# Minibinder design against a putative antirestriction protein

The target is a putative antirestriction protein from Enterobacterales.

Target sequence: MNTQTPAAFHVDRYVKMRFLPMLFSHDYVRAEHNVFLYASRFLSGYDGCEWEFIVLKKGGGFMQPCAAEWHFVSPDNGADLALSAEAAGLVITALVLNHRSWMYDRHDEPELCEHYCQRFRQLLAYAETHCEAAAIFRALD

Starting binder: HLSPEEKKKEERRKIAREDIVRIKKDIQQAEDFIAQVKREGGPSAPEDLAELYDIRANLKDILKKVAAKLN

The predicted pose of the binder on its target:
Amino acid sequence: MNTQTPAAFHVDRYVKMRFLPMLFSHDYVRAEHNVFLYASRFLSGYDGCEWEFIVLKKGGGFMQPCAAEWHFVSPDNGADLALSAEAAGLVITALVLNHRSWMYDRHDEPELCEHYCQRFRQLLAYAETHCEAAAIFRALD
Amino acid sequence: HLSPEEKKKEERRKIAREDIVRIKKDIQQAEDFIAQVKREGGPSAPEDLAELYDIRANLKDILKKVAAKLN
Repeated sequence: MNTQTPAAFHVDRYVKMRFLPMLFSHDYVRAEHNVFLYASRFLSGYDGCEWEFIVLKKGGGFMQPCAAEWHFVSPDNGADLALSAEAAGLVITALVLNHRSWMYDRHDEPELCEHYCQRFRQLLAYAETHCEAAAIFRALD
Repeated sequence: HLSPEEKKKEERRKIAREDIVRIKKDIQQAEDFIAQVKREGGPSAPEDLAELYDIRANLKDILKKVAAKLN
């Protein structure tokens, strides 16, 4: 018998209500807006969509934009990539977590900065094992 | 009339008011689930209520933190 506990899983029922505060702490409304803005900036053709909440077994999570595939384009690092919904979600969420960790550091909010750094490290640890890891880390470069 | 610093402060207050609306909506959703679990009962109800009370308490604490930005 081979019982596998998934490394990442969808949140359902009322426990969804823990997700955004767990990921983004008390500034979760602003952080969620950042996710939508980053999707608009980097995912070609993004015009809103349903987002899924994915919790990581080892801590943290990410938001995942519902579609079959996304075209990620970044003028910042020259990336031009096809990503699955999961890989796109990993990239967008990681970019938001990283951006906000620097923002809190700059504004001398060390507790929030440490929270976002932890969530970022947790997400990258999961991304390292992903089948699209090469594309994910190219997008983040 | 407003200086650049006063404009920035008023914009942050506007954003905080919008965030408060959303957080209150999220708290109401937790209240709705609590009412549903109490109404339906079942063997998991005590555990579900304990979890929902914790969720509600956390959201109320978040509301306090965001509301402080109005000062």

All structures and binding outcomes here are computed predictions, and none has been tested experimentally.

## D48V

D48, in the binder's second helix, hydrogen-bonds to target Y14 and lies against it. The mutation does essentially nothing to predicted binding, so the starting binder remains the current lead. Valine still touches Y14 but cannot make the hydrogen bond, which suggests that the bond is dispensable here.

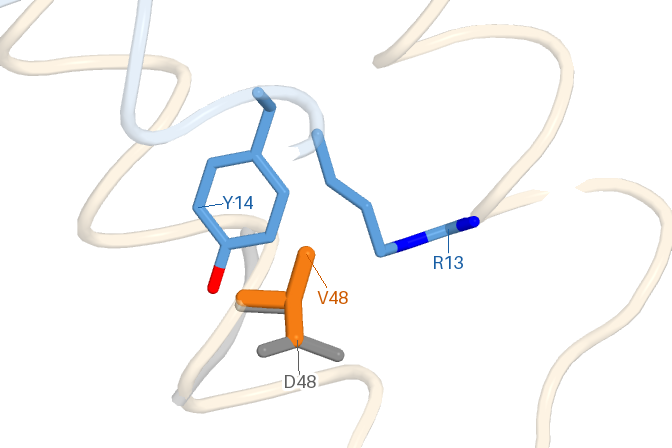
D48V beside target R13 and Y14, with the old side chain in gray, the new one in orange and target residues in blue. Throughout, dashed lines are the polar contacts of just the one model drawn; a bond that most other predictions lack is treated as absent in the text.

## F33L

F33, in the binder's first helix, rests against target Y14 and M17. Once F33L is made, the modelled interaction is weakened, and the mutation is dropped. Leucine touches target R13 and Y14 but loses M17, and several other contacts disappear, including the packing of binder D48 against Y14. The broad aromatic ring probably spans this patch better than leucine can.

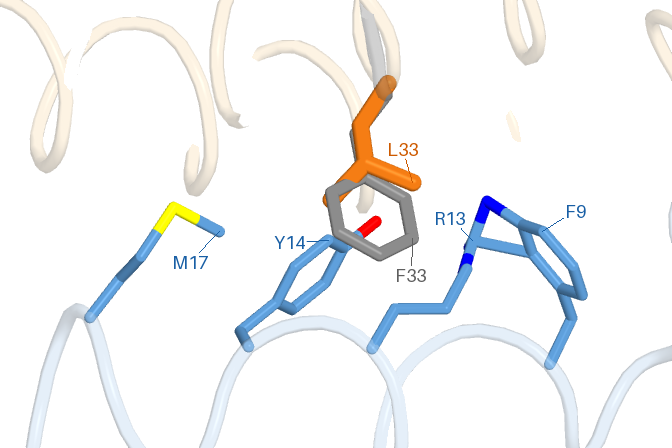
F33L with target F9, R13, Y14 and M17, the old binder laid onto the new pose.

## K8Y

K8, early in the binder's first helix, has no lasting contact with the target. The binder bearing K8Y is predicted to engage the target more tightly and becomes the current lead. Tyrosine lies against target M103, H107 and E109 and hydrogen-bonds to E109. Elsewhere, binder K65 gains a salt bridge to target E111, while the contacts of binder I23 with target V29 and binder K69 with target D27 are lost. The gain likely comes from extending the interface with a ring that covers surface and also offers a polar hydroxyl.

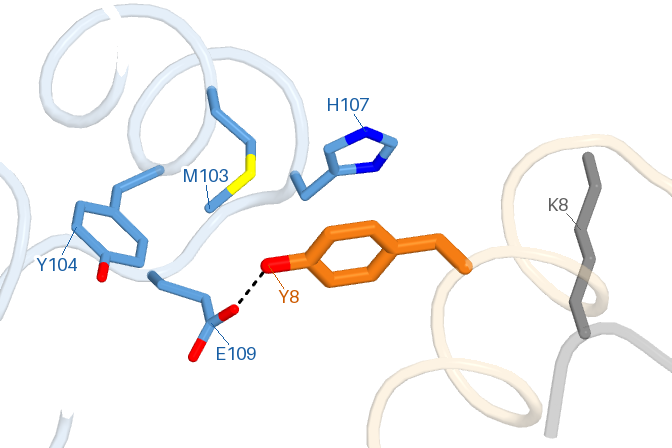
K8Y with target M103, Y104, H107 and E109, the old binder laid onto the new pose.

## I62V

Binder I62, in the second helix, sits against target P21, H26 and Y28. The mutation sharply reduces predicted binding relative to the current lead and is not kept. Valine retains H26 and Y28 but no longer reaches P21. The binder also loses its hydrogen bond from D48 to target Y14 and its salt bridge from K65 to target E111. Looser packing may contribute, though one missing methyl group is a thin explanation for so large a drop.

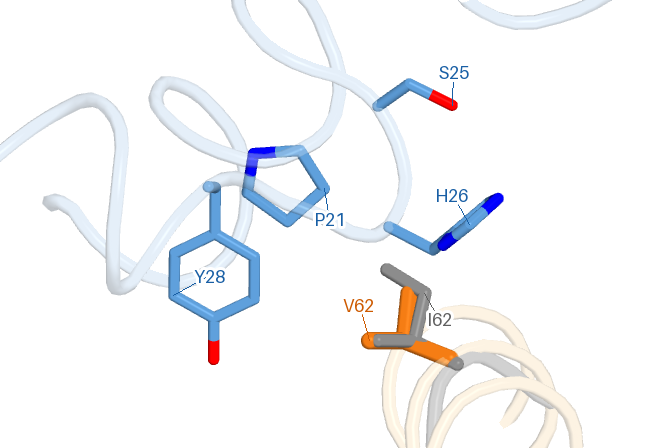
I62V with target P21, S25, H26 and Y28.

## E51Q

E51, in the binder's second helix, forms a salt bridge with target R18. With E51Q in place, the predicted interaction is preserved, and the current lead stays. Glutamine hydrogen-bonds to target Y14 and R18, so neutral polar contacts seem able to stand in for the charge pair.

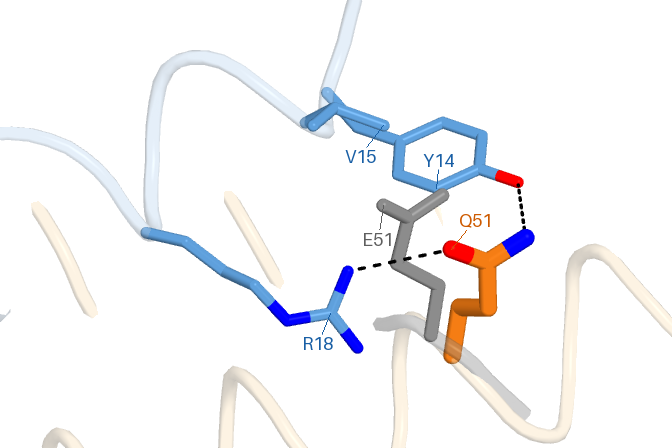
E51Q with target Y14, V15 and R18.

## D19E

Binder D19, in the first helix, touches target V29 and R30 and forms a salt bridge with R30, while sitting near the like-charged target D27. The D19E binder is expected to hold the target less tightly than the current lead and is set aside. Glutamate stays against V29 and near D27 but loses R30. The longer side chain apparently keeps the repulsion while carrying its charge out of position for the salt bridge.

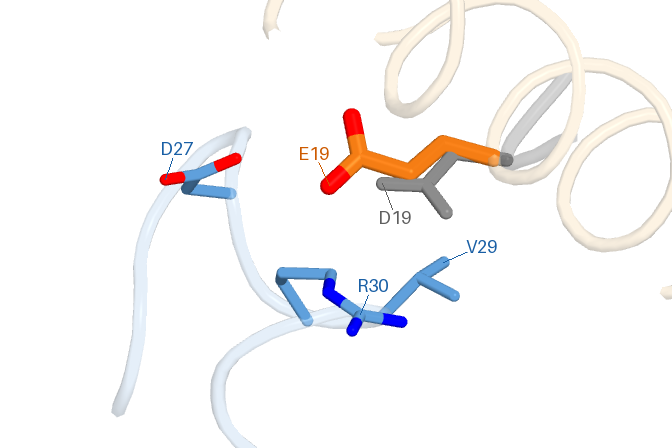
D19E with target D27, V29 and R30.

## E18R

E18, in the binder's first helix, only grazes target R30. Reversing its charge reduces predicted binding, and the current lead is unchanged. The new arginine sits close to R30, where repulsion between positive charges is the likely cost. The salt bridge from binder K65 to target E111 also disappears.

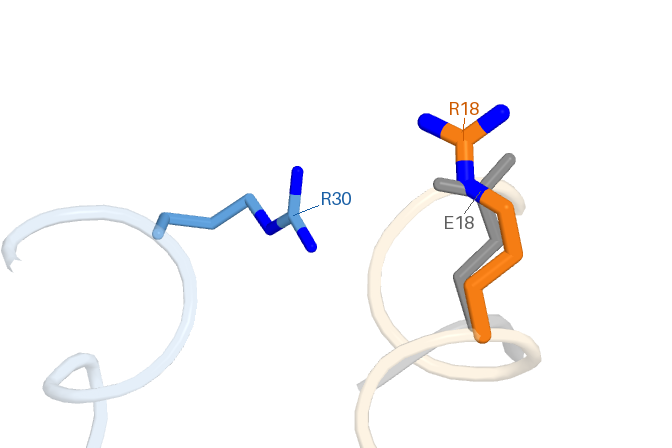
E18R beside target R30.

## D19L

In the current lead, binder D19 still pairs with target R30, touches target V29 and lies near target D27. Once D19L is made, the modelled interaction is severely undermined, and the mutation is discarded. Leucine touches V29 and R30 and removes the repulsion with D27, but it cannot form a salt bridge. Binder Y8 also loses target H107, and binder I15 loses R30. Together with D19E, this suggests that a well-placed charge opposite R30 is worth more than relief from D27.

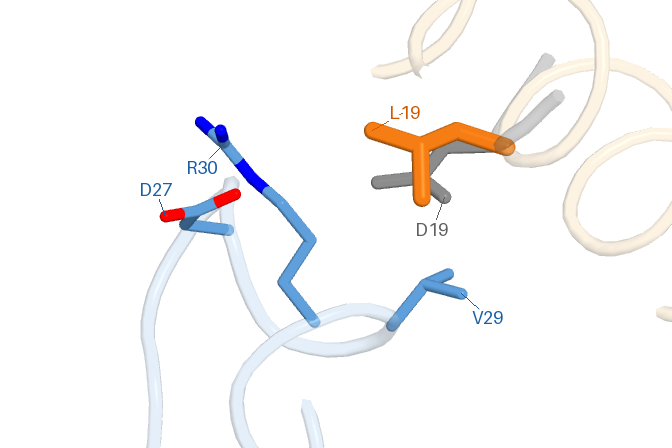
D19L with target D27, V29 and R30.

## K69Y

K69, near the end of the binder's second helix, forms a salt bridge with target E109 in the current lead. The binder bearing K69Y engages the target more tightly in the prediction, so K8Y/K69Y becomes the current lead. Tyrosine both packs against and hydrogen-bonds to target H26 and E109. Linking these loop residues with a rigid ring probably contributes more than the flexible lysine's charge pair does.

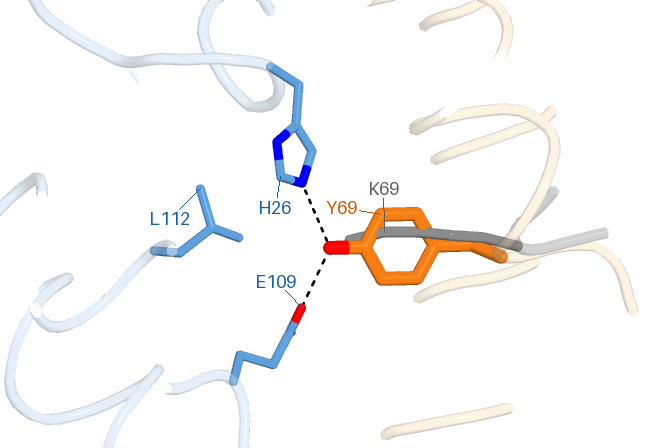
K69Y with target H26, E109 and L112.

## I55E

Binder I55, midway along the second helix, nestles against target Y14, M17 and R18. The mutation greatly reduces predicted binding and is not carried forward. No reliable bound arrangement emerges, so new contacts cannot be described. Although R18 might seem a good partner for glutamate, burying a charge against Y14 and M17 probably disrupts a central hydrophobic patch.

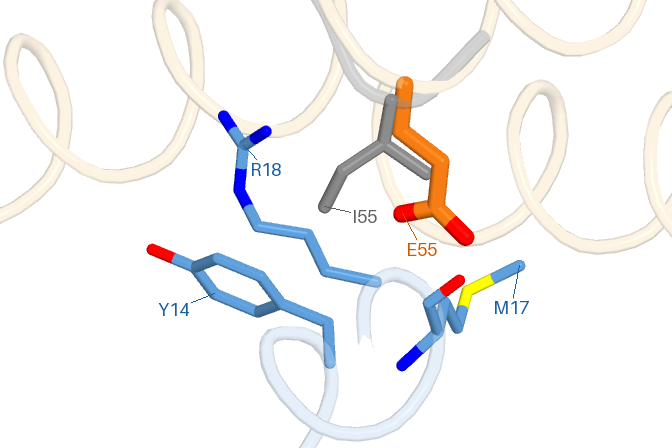
I55E with target Y14, M17 and R18, the variant laid onto the earlier design's pose.

## D48M

Binder D48 still lies against target Y14 and hydrogen-bonds to it. After D48M, the computed interaction is much as before, and the current lead stands. Methionine makes no persistent contact with the target. As with D48V, the position appears to contribute little, since even the packing against Y14 can go.

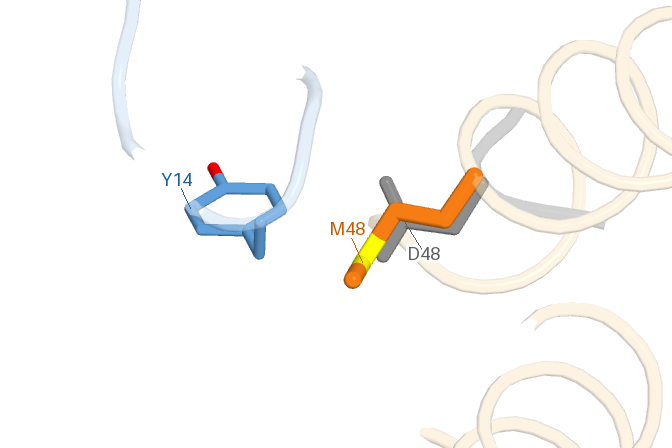
D48M beside target Y14.

## A30V

A30, in the binder's first helix, touches target M17. The A30V binder is predicted to engage the target about as tightly as the current lead, which keeps its place. Valine also touches M17, so there seems to be room for a little more bulk, without any evident benefit.

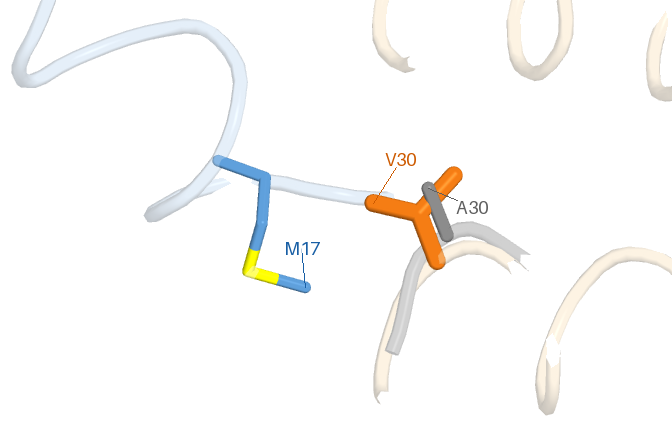
A30V beside target M17.

## E5K

E5, near the binder's N-terminus, hydrogen-bonds to target H107. The charge reversal has essentially no effect on predicted binding and is not adopted. Lysine makes no lasting target contact. The lost bond lies at the edge of the interface, where competition from water probably limits its value.

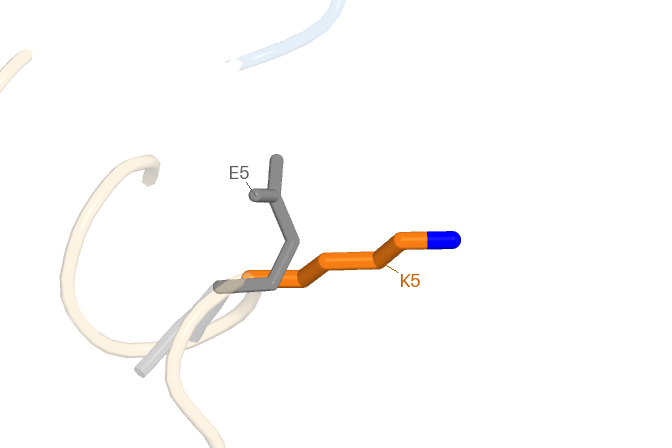
E5K, the old binder laid onto the new pose, with no target residue close enough to be drawn.

## I62V on the K8Y/K69Y background

Binder I62 again contacts target P21, H26 and Y28, now in a binder that carries Y69. Once I62V is made, the modelled interaction is preserved, and the current lead keeps its isoleucine. Valine loses P21 just as before, so that loss alone cannot explain the earlier large drop. Y69 may compensate by holding target H26, although the contacts do not establish this.

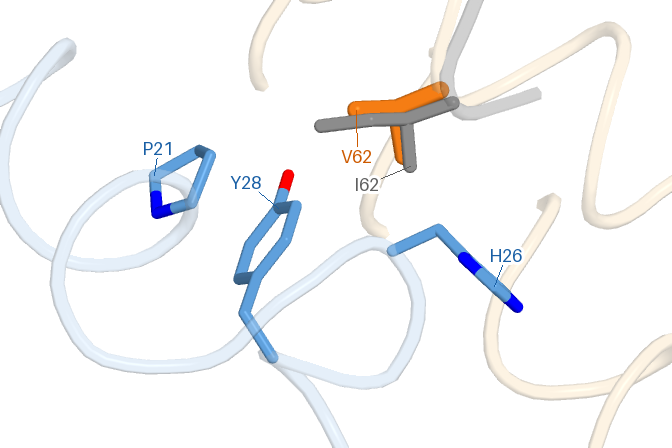
I62V with target P21, H26 and Y28.

## I15Q

Binder I15, in the first helix, lies against target R30. The binder bearing I15Q is expected to bind about as tightly as the current lead and does not replace it. Glutamine keeps the contact with R30, suggesting that the position does not require a hydrophobic side chain.

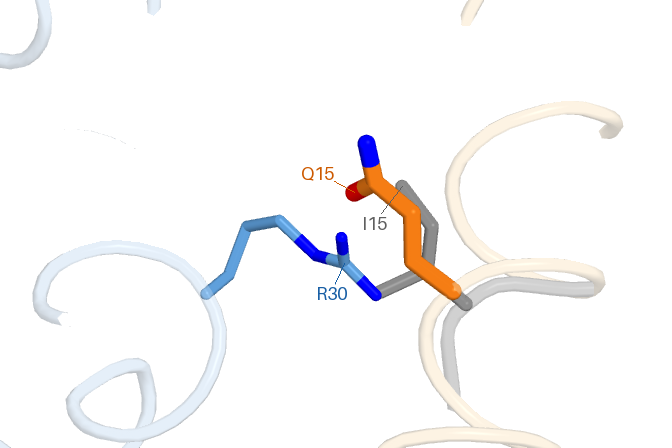
I15Q beside target R30.

## I23G

I23, in the binder's first helix, packs against target Y28. Removing its side chain lowers predicted binding, and the mutation is dropped. Glycine scarcely reaches Y28, and binder L59 loses its own contact with that ring. The mutation likely opens a gap in the packing around Y28, and glycine may also loosen the helix.

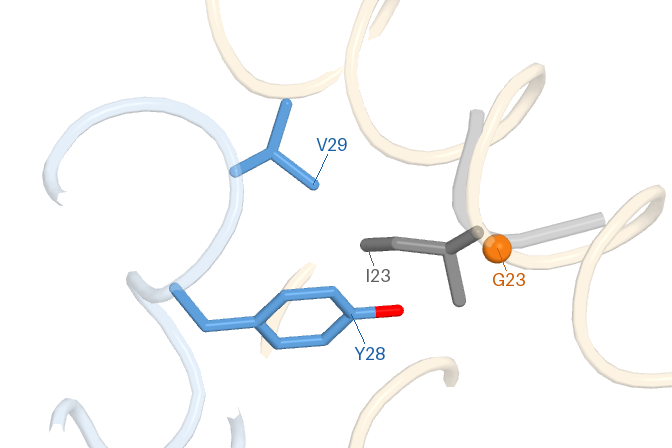
I23G with target Y28 and V29.

## A30L

Binder A30 presents just a methyl group to target M17. With A30L, the predicted interaction is greatly weakened, and the current lead is retained. The binder shifts on the target, leaving leucine against target H26 instead. Salt bridges from binder R12 to target D27 and from binder R22 to target E32 are lost. A space that accepts alanine or valine is probably too tight for leucine.

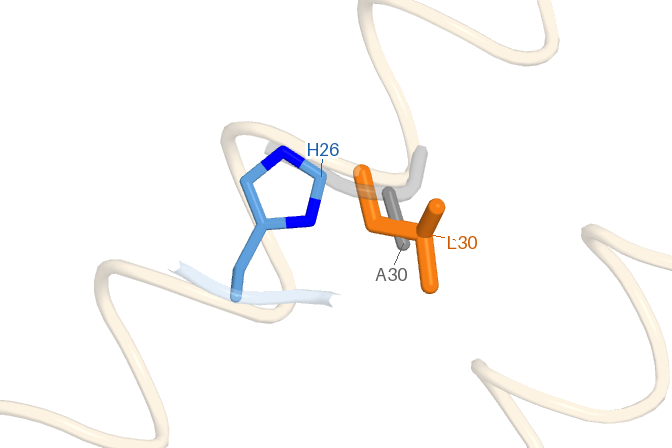
A30L with target H26, the old binder laid onto the new pose.

## D54A

D54, in the binder's second helix, forms a salt bridge with target R18. The D54A binder matches the current lead in predicted binding and is not taken forward. Alanine has no steady contact with the target. Binder E51 remains available to pair with R18, which may explain why the loss is tolerated.

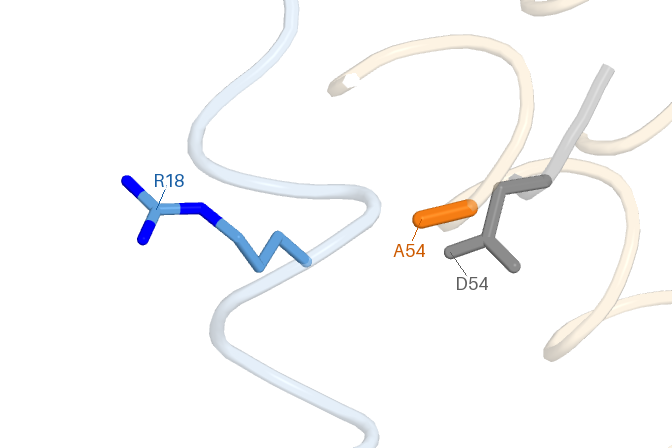
D54A beside target R18.

## Final design

The best design is K8Y/K69Y. Its predicted binding is far better than the starting binder's, and its interface is modelled with confidence.

Final binder: HLSPEEKYKEERRKIAREDIVRIKKDIQQAEDFIAQVKREGGPSAPEDLAELYDIRANLKDILKKVAAYLN

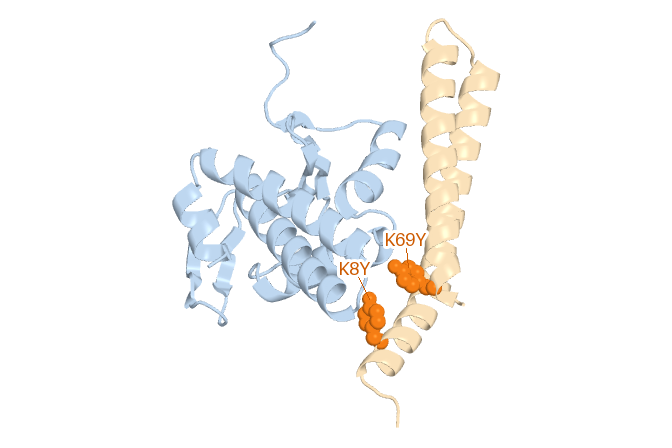
The whole final complex, with the target in pale blue, the binder in pale orange and the side chains that differ from the start as orange spheres.

## What this target wants from a binder

The predictions favor a snug hydrophobic center. Against target Y14 and M17, that means an aromatic ring at binder position 33, a nonpolar residue such as isoleucine at 55, and alanine or valine at 30. Around target Y28, they favor isoleucine at binder positions 23 and 62, although valine at 62 is tolerated when Y69 is present.

Beyond this center, the predicted gains come from tyrosines at binder positions 8 and 69. Both hydrogen-bond to target E109, while Y8 covers target M103 and H107 and Y69 covers target H26. Opposite target R30, aspartate at binder position 19 is preferred to either glutamate or leucine. Binder positions 5, 15, 48, 51 and 54 each tolerate the mutations tried, though only one at a time was examined.

The changes to avoid in the binder, according to the predictions, are a negative charge at 55, leucine at 30 or 33, glycine at 23, a positive charge at 18, and any loss of the salt bridge between position 19 and target R30.